# A nanobody against a DUF6848 domain-containing protein: reading an interface swap by swap

The target here is the DUF6848 domain-containing protein from Desulfovibrionaceae; the sequence shown may be just one domain of it. The binder is a nanobody, a single antibody domain that reaches its target mainly through three loops, CDR1, CDR2 and CDR3. The structures and the outcomes below are all computed; nothing has been measured.

Target sequence: MADDTPTKATEYVELKHEFFDRFKDADVTFKFHFKRPSTPQVARVQKSVLKNAGQAFRNLIMETVKPEDKDALKTALDEYSGLASTFGGALMASCGFGDLGN

Starting nanobody: EVQLVESGGGLVQPGGSLRLSCAASGSSISGHTMAWYRQAPGKGRELVAGIYGANYPAYADSVKGRFTISRDNAKNTLYLQMNSLRPEDTAVYYCAFIDNGVPSEYRKEYWGQGTLVTVSS

Here is the predicted structure of the unmutated complex.
């Protein structure tokens, strides 16, 4: 008896962000890979984002980033703390919590 | 320098609707944190709704299901659609922008001048 229920294999999603840093007069590009957040991780963000969005998103992305990307992400966040909300918001949206439409 | 100009406030009856706009200049709004705050007479300024990263929205409990935050990157404009308005929604509404695309030591909050919403019969 074979159970051939398919398992989705995508473990990480790639998120890319490119912007112009006017203080460096240069385009900057970041690309990181993140696991799909667990239900408890999503709930924690939803409960805390209005209180402190930067910290809520930083915790989320540091907990979900691919291990090979973690040091680079930490370095990027030290230089550009706003990236926490950029990537955290994108990751939440990728899980269906973005614009709900009307 | 980022500048924000709110519009769309006014007098409306309970149960009515308004759409607020916040036109930004000096920076693209795409990918940055933006929010609506409000301040009622005699009260502190409170966060109403925020939009983060790739348009992830969050709402204060008092407005969930009634208000919708959105933005149009091509027009560089943030919106707040307010439905089912109540007298307790009466406040000056402020648009806020936080630049996520600068080094951390240069981040600051930018604010508009506000637009008055009065909900009264």
């Amino acid at each position: 008896m074979a159970d051939d229920t398919p398992t989705k294999a995508t473990e990480y999603v790639e998120l890319k962000h490119e912007f112009f840093d006017r203080f460096k007069d240069a385009d900057v590009t970041f690309k990181f890979h993140f696991k799909r957040p667990s239900t408890p991780q999503v709930a924690r963000v939803q409960k805390s984002v209005l209180k402190n969005a930067g910290q809520a998103f930083r915790n989320l992305i540091m907990e979900t980033v691919k291990p090979e990307d973690k040091d680079a992400l930490k370095t990027a966040l030290d230089e550009y703390s706003g990236l926490a909300s950029t990537f955290g918001g994108a990751l939440m949206a990728s899980c269906g919590f973005g614009d709900l439409g009307n | 320098e980022v500048q924000l100009v709110e519009s769309g406030g006014g007098l409306v009856q309970p149960g009515g609707s308004l759409r607020l706009s916040c036109a930004a200049s000096g920076s693209s709004i795409s990918g940055h944190t933006m929010a609506w705050y409000r301040q009622a007479p005699g009260k502190g300024r409170e966060l109403v709704a925020g939009i983060y990263g790739a348009n992830y929205p969050a709402y204060a409990d008092s407005v969930k299901g009634r208000f919708t935050i959105s933005r149009d990157n091509a027009k560089n404009t943030l919106y707040l659609q307010m439905n089912s308005l109540r007298p307790e929604d009466t406040a000056v509404y402020y648009c806020a922008f936080i630049d996520n695309g600068v080094p951390s030591e240069y981040r600051k909050e930018y604010w508009g001048q506000g637009t008055l919403v009065t909900v009264s019969s």

Residues are numbered sequentially along each chain as shown, so the nanobody numbers do not follow an antibody scheme.

Let's look at the site first. The target offers helical residues such as V49, L50, A53, F57, G89 and M92, a strand stretch running from H17 to D21, and loop residues including R22, F23, Y80, G98 and D99. It is a mixed surface: greasy and aromatic in places, charged or polar in others.

In the starting model, binder CDR2 covers much of the helical part. Y52 contacts target V49, A53 and F57, while Y56 contacts F57, G89, M92 and F97. Framework residue L47 and CDR2 residue A58 both touch L50. CDR3 handles the rest. Its D99 forms a salt bridge with target R22, V102 and Y106 meet F23, and P103 lies against D21, F23 and Y80. S104 hydrogen-bonds to S81 and to the backbone of D78, E79 and S81.

This starting design is our first reference. Each step changes one or two residues of the current reference, and a change is carried forward only if the prediction improves. Try to guess each outcome as the swap is named.

## 1. A58V/N100M

We begin with A58V in CDR2 and N100M in CDR3, made together. The predicted effect is negative, so the starting design remains the reference.

A58 touches target L50, and V58 keeps that contact while adding V49. At the other position, N100 and M100 both rest against G82. The local contacts therefore look intact, or even slightly richer. The losses are elsewhere: S104 no longer hydrogen-bonds to the backbone of D78, and R107 leaves G82. Perhaps the bulkier side chains disturb their neighbors, but the pair can't be separated here.

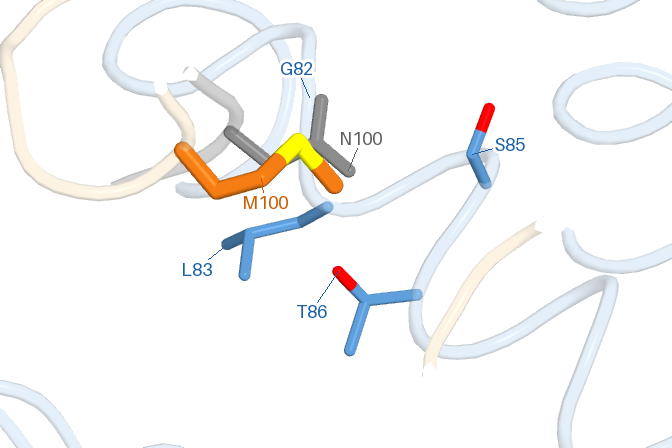
N100M in close-up, with the old side chain in gray, the new one in orange and target residues G82, L83, S85 and T86 in blue. Dashes in these pictures mark polar contacts in a single prediction; some don't hold up in repeat predictions, and the text doesn't count them.

## 2. N55R/G101P

Next come N55R in CDR2 and G101P in CDR3. Together they are predicted to destabilize the complex strongly, and the reference does not change.

In the reference, N55 shares a backbone-to-backbone hydrogen bond with target D99, and G101 sits only loosely near F19, F20 and D21. For the variant, the model does not settle on a trustworthy placement, so there are no new contacts to interpret. One plausible factor is that proline is much more rigid than glycine, which could upset CDR3. How much of the damage belongs to R55 remains unknown.

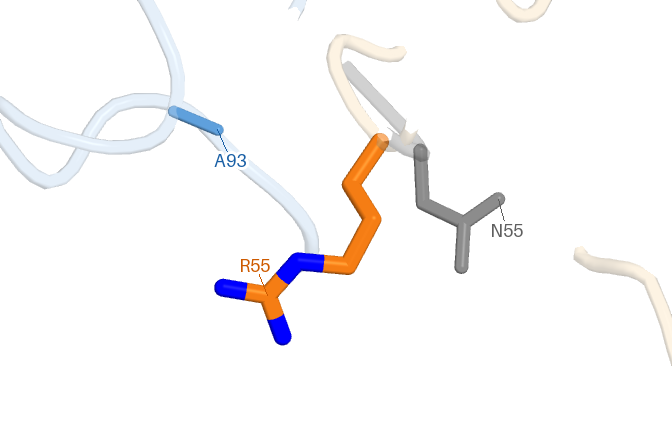
N55R laid onto the earlier design's pose, with target residue A93 drawn.

## 3. Y56P/D99F

Here the swaps are Y56P in CDR2 and D99F in CDR3. The predicted effect is strongly negative; we stay with the starting design.

Both original residues have clear jobs. Y56 covers target F57, G89, M92 and F97, and the binder's D99 pairs its negative charge with the positive charge of target R22. Proline lacks the aromatic ring, and phenylalanine lacks the charge, so it is reasonable to infer that both jobs are lost. The variant's pose is too uncertain to confirm this, and the step doesn't tell us which loss matters more.

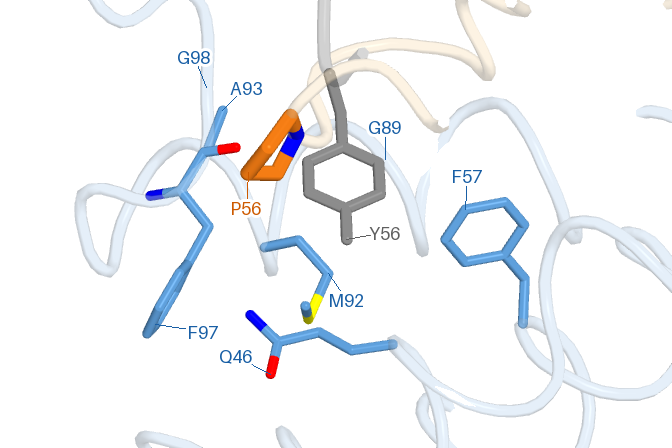
Y56P laid onto the earlier design's pose, with target residues including F57, G89, M92 and F97.

## 4. Y52F/N100D

Y52F in CDR2 is paired with N100D in CDR3. The predicted effect is neutral, and with no gain to carry forward, the reference stands.

F52 still meets V49, A53 and F57 on the target, and it also reaches L50. That fits a simple inference: the aromatic ring does most of the work at this position, and tyrosine's hydroxyl is not essential. D100 keeps its contact with G82. Some CDR3 contacts do disappear, namely the bond from S104 to the D78 backbone and R107's contacts with S81 and G82. The overall prediction hardly moves despite those losses.

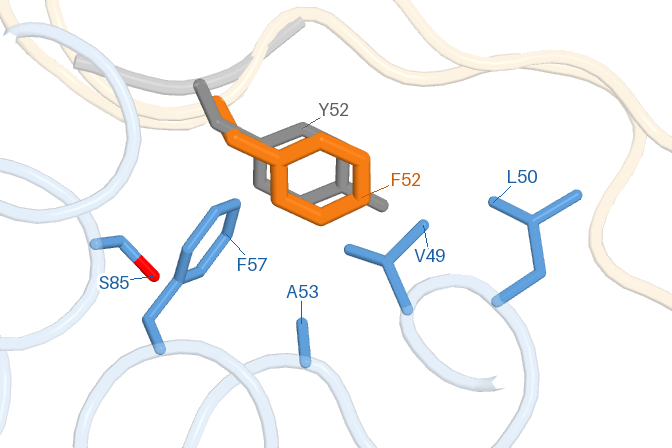
Y52F in close-up, with target residues V49, L50, A53, F57 and S85.

## 5. Y52M

Now a single swap at the same CDR2 position: Y52M. It is predicted to destabilize the complex by a large margin, so Y52 is kept.

Because this swap is alone, the result belongs to it. M52 still touches target A53 and F57 but loses V49, and the backbone bond between binder N55 and target D99 goes too. Methionine is greasy and fairly large, yet it has no ring. The likely reading is that this patch needs an aromatic side chain, not just a hydrophobic one.

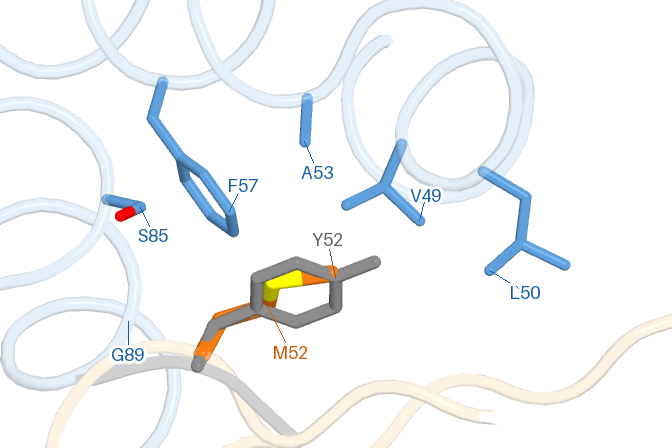
Y52M in close-up, with target residues including V49, A53 and F57.

## 6. Y106I

Y106I is another single swap, this time in CDR3. The outcome is a negative predicted effect, and the reference is unchanged.

Both Y106 and I106 contact target F23, so the main partner is the same before and after. What changes is the character of the contact, from ring against ring to a smaller aliphatic side chain. Around it, P103 loses D21, S104 loses its bond to the D78 backbone, and R107 loses G82. An aromatic residue probably suits F23 better and helps keep this end of CDR3 in order.

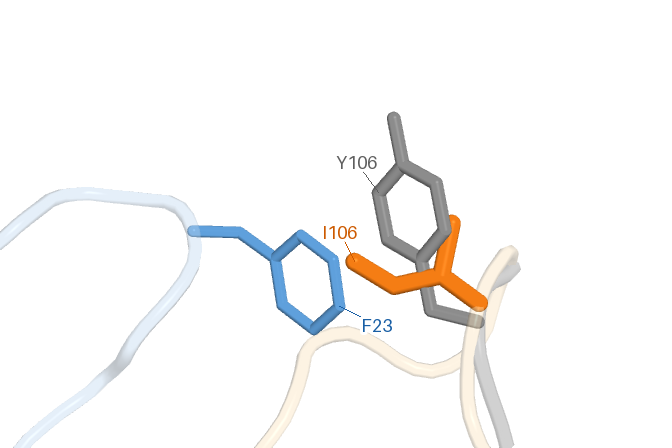
Y106I in close-up, with target residue F23.

## 7. N55Q/P57T

Two CDR2 positions change together: N55Q and P57T. The pair is predicted to stabilize the complex, and this variant becomes the new reference.

Not every contact survives. N55's backbone bond to target D99 is no longer seen, P57's contacts with G98 and D99 shrink to a faint touch of T57 on D99, and A58 leaves L50. In return, Q55 reaches A93, Y56 adds G98, and binder Y59 meets D99. Glutamine is longer than asparagine, which may explain the new reach to A93. The two swaps were never tested apart, so the credit is shared.

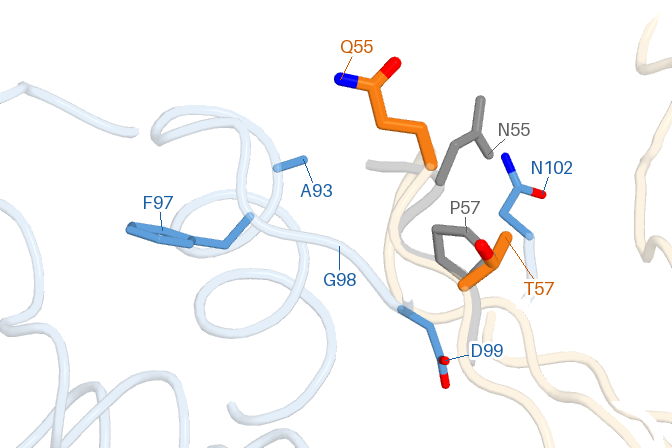
N55Q and P57T in close-up, with target residues A93, F97, G98, D99 and N102.

## 8. D99G/Y106R

From the new reference, CDR3 takes D99G and Y106R. The predicted effect is strongly negative, and neither swap is kept.

G99 has no charge to offer target R22, so the salt bridge disappears. R106 makes no lasting contact with the target, where Y106 had met F23. P103 also loses D21 and F23. There are gains, including a hydrogen bond from N100 to H17 and a contact between Y59 and L100, but they don't compensate. Losing a charge pair and an aromatic contact at once is a sensible explanation, though the two can't be weighed separately.

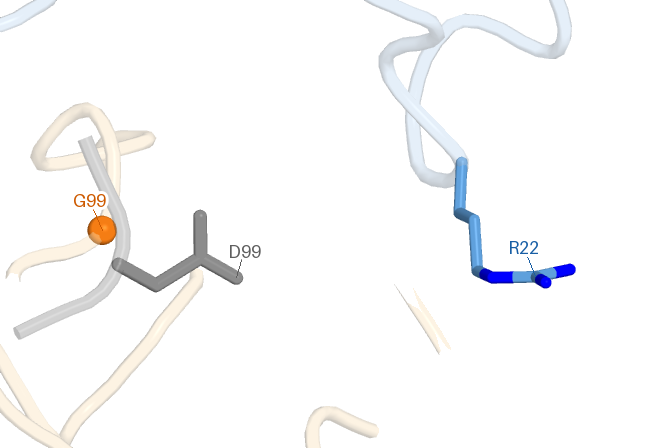
D99G in close-up, with target residue R22.

## 9. N100L/Y106A

This step combines N100L and Y106A, both in CDR3. Together they are predicted to destabilize the complex greatly. The reference holds.

L100 keeps G82 and gains F19, so that side looks respectable on contacts alone. A106 is too small to maintain the contact with F23, and the surroundings suffer: P103 loses D21 and Y80, and R107 loses its hydrogen bond to S81. S104 does gain a bond to the backbone of Y80. The missing ring at 106 is a likely contributor, but L100 can't be cleared of blame.

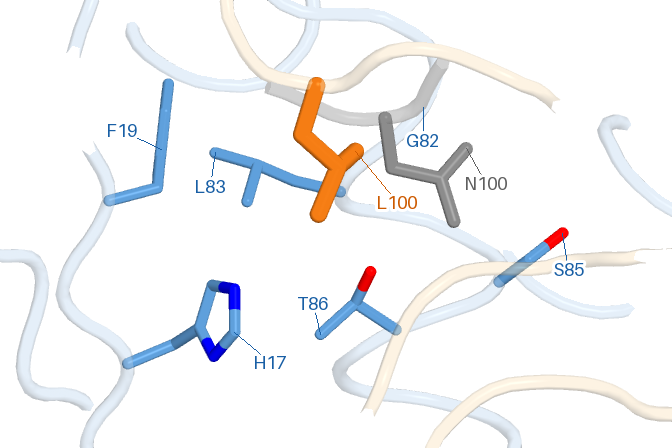
N100L in close-up, with target residues including H17, F19 and G82.

## 10. Y52D/Y106M

Y52D in CDR2 comes with Y106M in CDR3. The predicted effect is strongly negative, leaving the reference as it was.

The complex is not placed reliably, so we can only reason from what was there before. Y52 covers target V49, A53 and F57, a largely hydrophobic patch. Aspartate is small and charged, and probably a poor match for it. M106 replaces the aromatic partner of F23 as well, so the damage may have two sources.

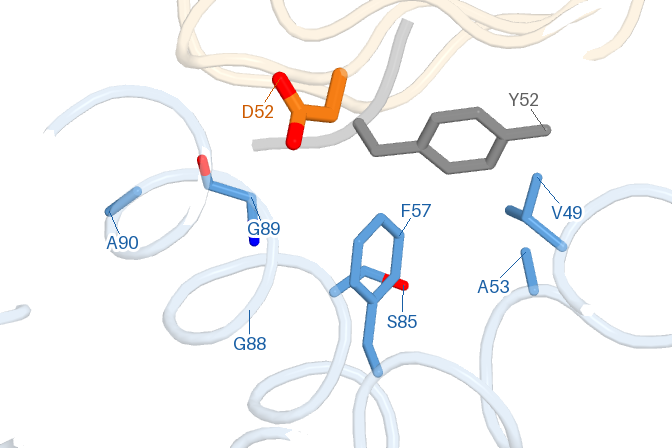
Y52D in close-up, with target residues including V49, A53 and F57.

## 11. H32N/R107L

The swaps now are H32N in CDR1 and R107L in CDR3. The pair is predicted to stabilize the complex, and the variant takes over as the reference.

Neither H32 nor N32 has a steady contact with the target. At 107, arginine's hydrogen bond to S81 is given up, while leucine still rests against G82. Nearby, N100 gains a hydrogen bond to T86, and S104 gains one to the backbone of Y80. Those additions may outweigh the lost arginine bond. Leucine's contact makes it the more visible change, but that does not prove it is the source of the gain.

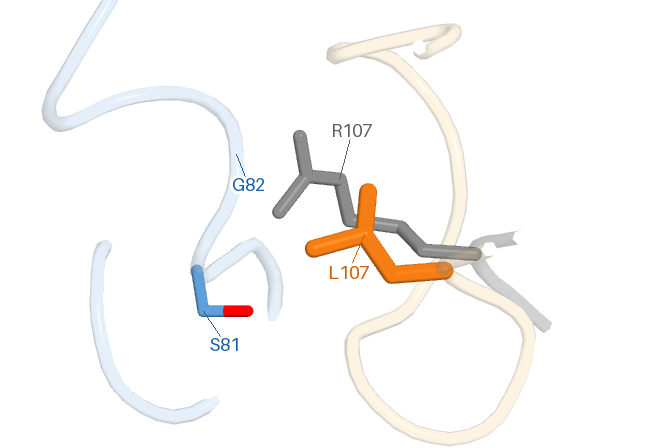
R107L in close-up, with target residues S81 and G82.

## 12. Y52V/Y106I

Y52V and Y106I are tried together, in CDR2 and CDR3. The predicted effect is strongly negative, and both tyrosines stay.

V52 retains F57 and picks up S85, but V49 and A53 are lost. I106 still touches F23. The disruption spreads further: Q55 leaves A93, the salt bridge between binder D99 and target R22 is gone, and L107 leaves G82. Replacing two aromatic residues with smaller aliphatic ones likely leaves both patches poorly filled.

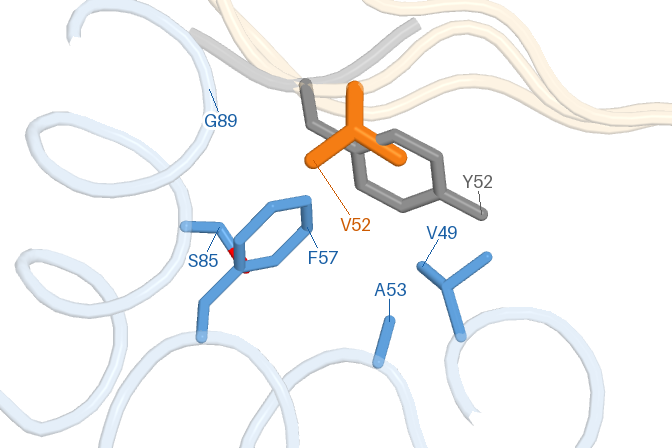
Y52V in close-up, with target residues including V49, A53, F57 and S85.

## 13. Y52P/P103E

Y52P in CDR2 joins P103E in CDR3. This pair is predicted to destabilize the complex strongly, so the reference is retained.

Again the model gives no dependable pose. In the reference, Y52 meets V49, A53 and F57, while P103 meets D21, F23 and Y80. P52 has no aromatic ring, and E103 brings a negative charge to a spot that includes the target's own D21. Repulsion there is a fair inference, but it can't be separated from the loss of Y52.

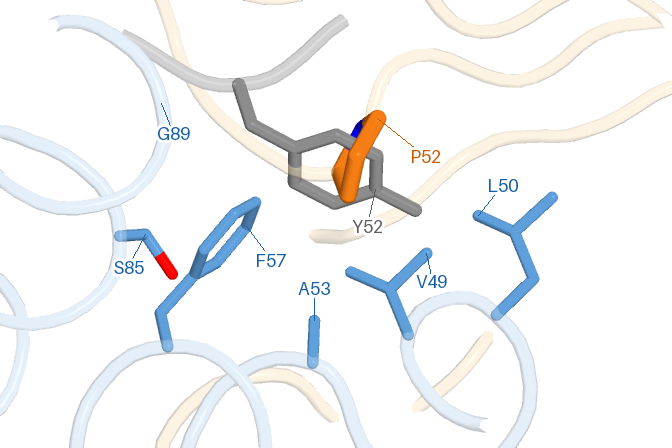
Y52P in close-up, with target residues including V49, L50, A53 and F57.

## 14. V102W/P103A

Two neighbors in CDR3 change: V102W and P103A. The predicted effect is strongly negative. Nothing is carried forward.

W102 keeps F23 and adds R22, so the larger side chain does find the target. A103, however, has only faint contact with E79 and Y80, where P103 had touched D21, F23 and Y80. L107 also loses G82. New contacts appear at G31, Y52 and G53, all involving T86 or S85, without rescuing the prediction. The smaller side chain at 103 may be part of the problem; the tryptophan may be another.

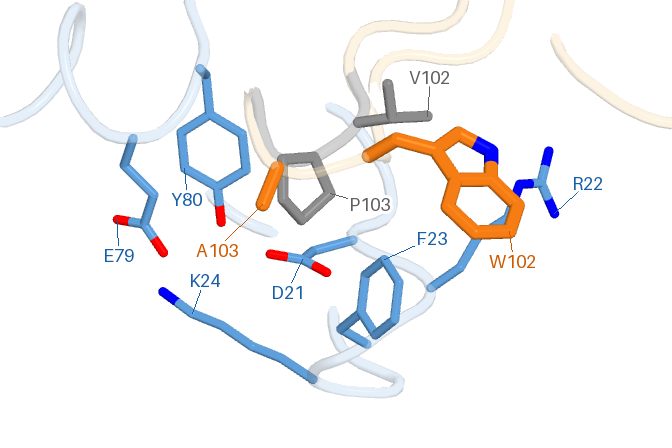
V102W and P103A in close-up, with target residues including R22, F23 and Y80.

## 15. V102R/Y106V

V102R and Y106V follow, both in CDR3. Predicted to destabilize the complex, though not as severely as the previous pair, they leave the reference in place.

R102 and V106 each still contact target F23, and the only listed loss is L107's contact with G82. The contact pattern alone therefore says little. Chemically, an extra positive charge may be unwelcome near the target's R22, and V106 lacks the ring that Y106 offers F23. Either could contribute.

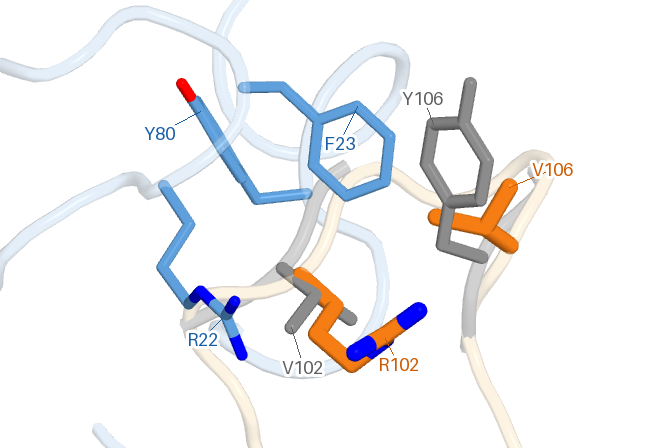
V102R and Y106V in close-up, with target residues R22, F23 and Y80.

## 16. G101D

G101D is a single swap in the middle of CDR3. It is predicted to stabilize the complex and becomes the reference.

G101 has only slight contact with F19, F20, D21 and Y80. D101 instead hydrogen-bonds to H17 and rests against F19. A polar, acidic side chain is a natural partner for histidine, which probably accounts for the gain. With no second swap involved, the credit goes to this position.

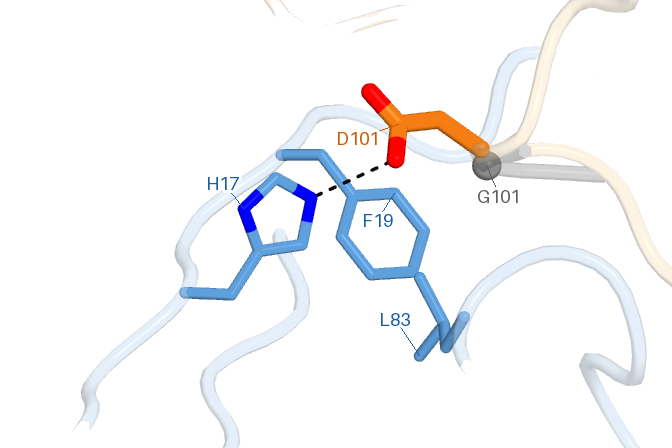
G101D in close-up, with target residues H17, F19 and L83.

## 17. A54G

A54G changes a CDR2 residue by removing a single methyl group. The predicted effect is neutral, so A54 stays and the reference is unchanged.

Neither A54 nor G54 has a steady contact with the target. With so small a change away from the contact surface, a flat result is unsurprising.

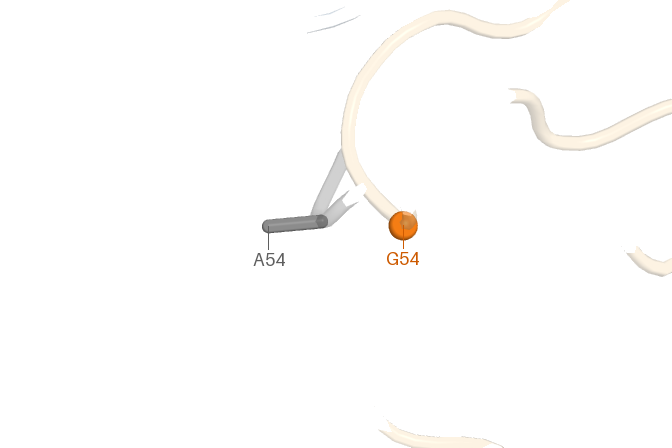
A54G in close-up, with no target residue close enough to be drawn.

## The best design

The best design is the reference from step 16, carrying H32N, N55Q, P57T, G101D and R107L. Against the starting design, the predicted improvement is large.

Final nanobody: EVQLVESGGGLVQPGGSLRLSCAASGSSISGNTMAWYRQAPGKGRELVAGIYGAQYTAYADSVKGRFTISRDNAKNTLYLQMNSLRPEDTAVYYCAFIDNDVPSEYLKEYWGQGTLVTVSS

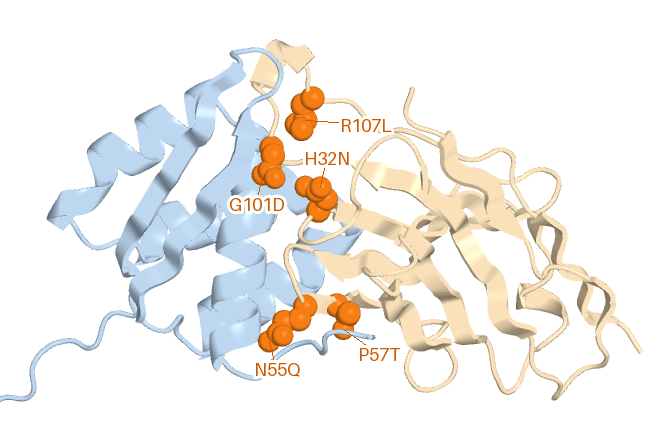
The whole final complex, with the target in pale blue, the binder in pale orange and the side chains that differ from the start as orange spheres.

## What this target wants from a binder

In CDR2, the predictions favor aromatic side chains over the helical patch. At 52, tyrosine works and phenylalanine is tolerated, while methionine alone is heavily penalized; valine, aspartate and proline also fail, though each came with a second swap. Y56 covers F57, G89, M92 and F97, and its only replacement, proline, failed alongside D99F. Glutamine at 55 with threonine at 57 is favored as a pair.

In CDR3, the predictions favor an acidic residue at 99 to pair with target R22, although both replacements came with another damaging candidate. An aspartate at 101, facing H17, has clearer support because it was tested alone. Tyrosine is favored at 106 against F23: isoleucine alone is worse, and no other replacement there helped. V102 and P103 are best left in place, with the caution that their swaps were always paired. S104, never changed, supplies several hydrogen bonds in the final model. Leucine at 107 is acceptable and perhaps helpful, since it arrived with H32N.

What to avoid, then, is trading the key aromatics for aliphatic or charged residues, removing the negative charge at 99, or judging a swap by its own contacts alone. Several variants kept their local partner and were still predicted to bind less well.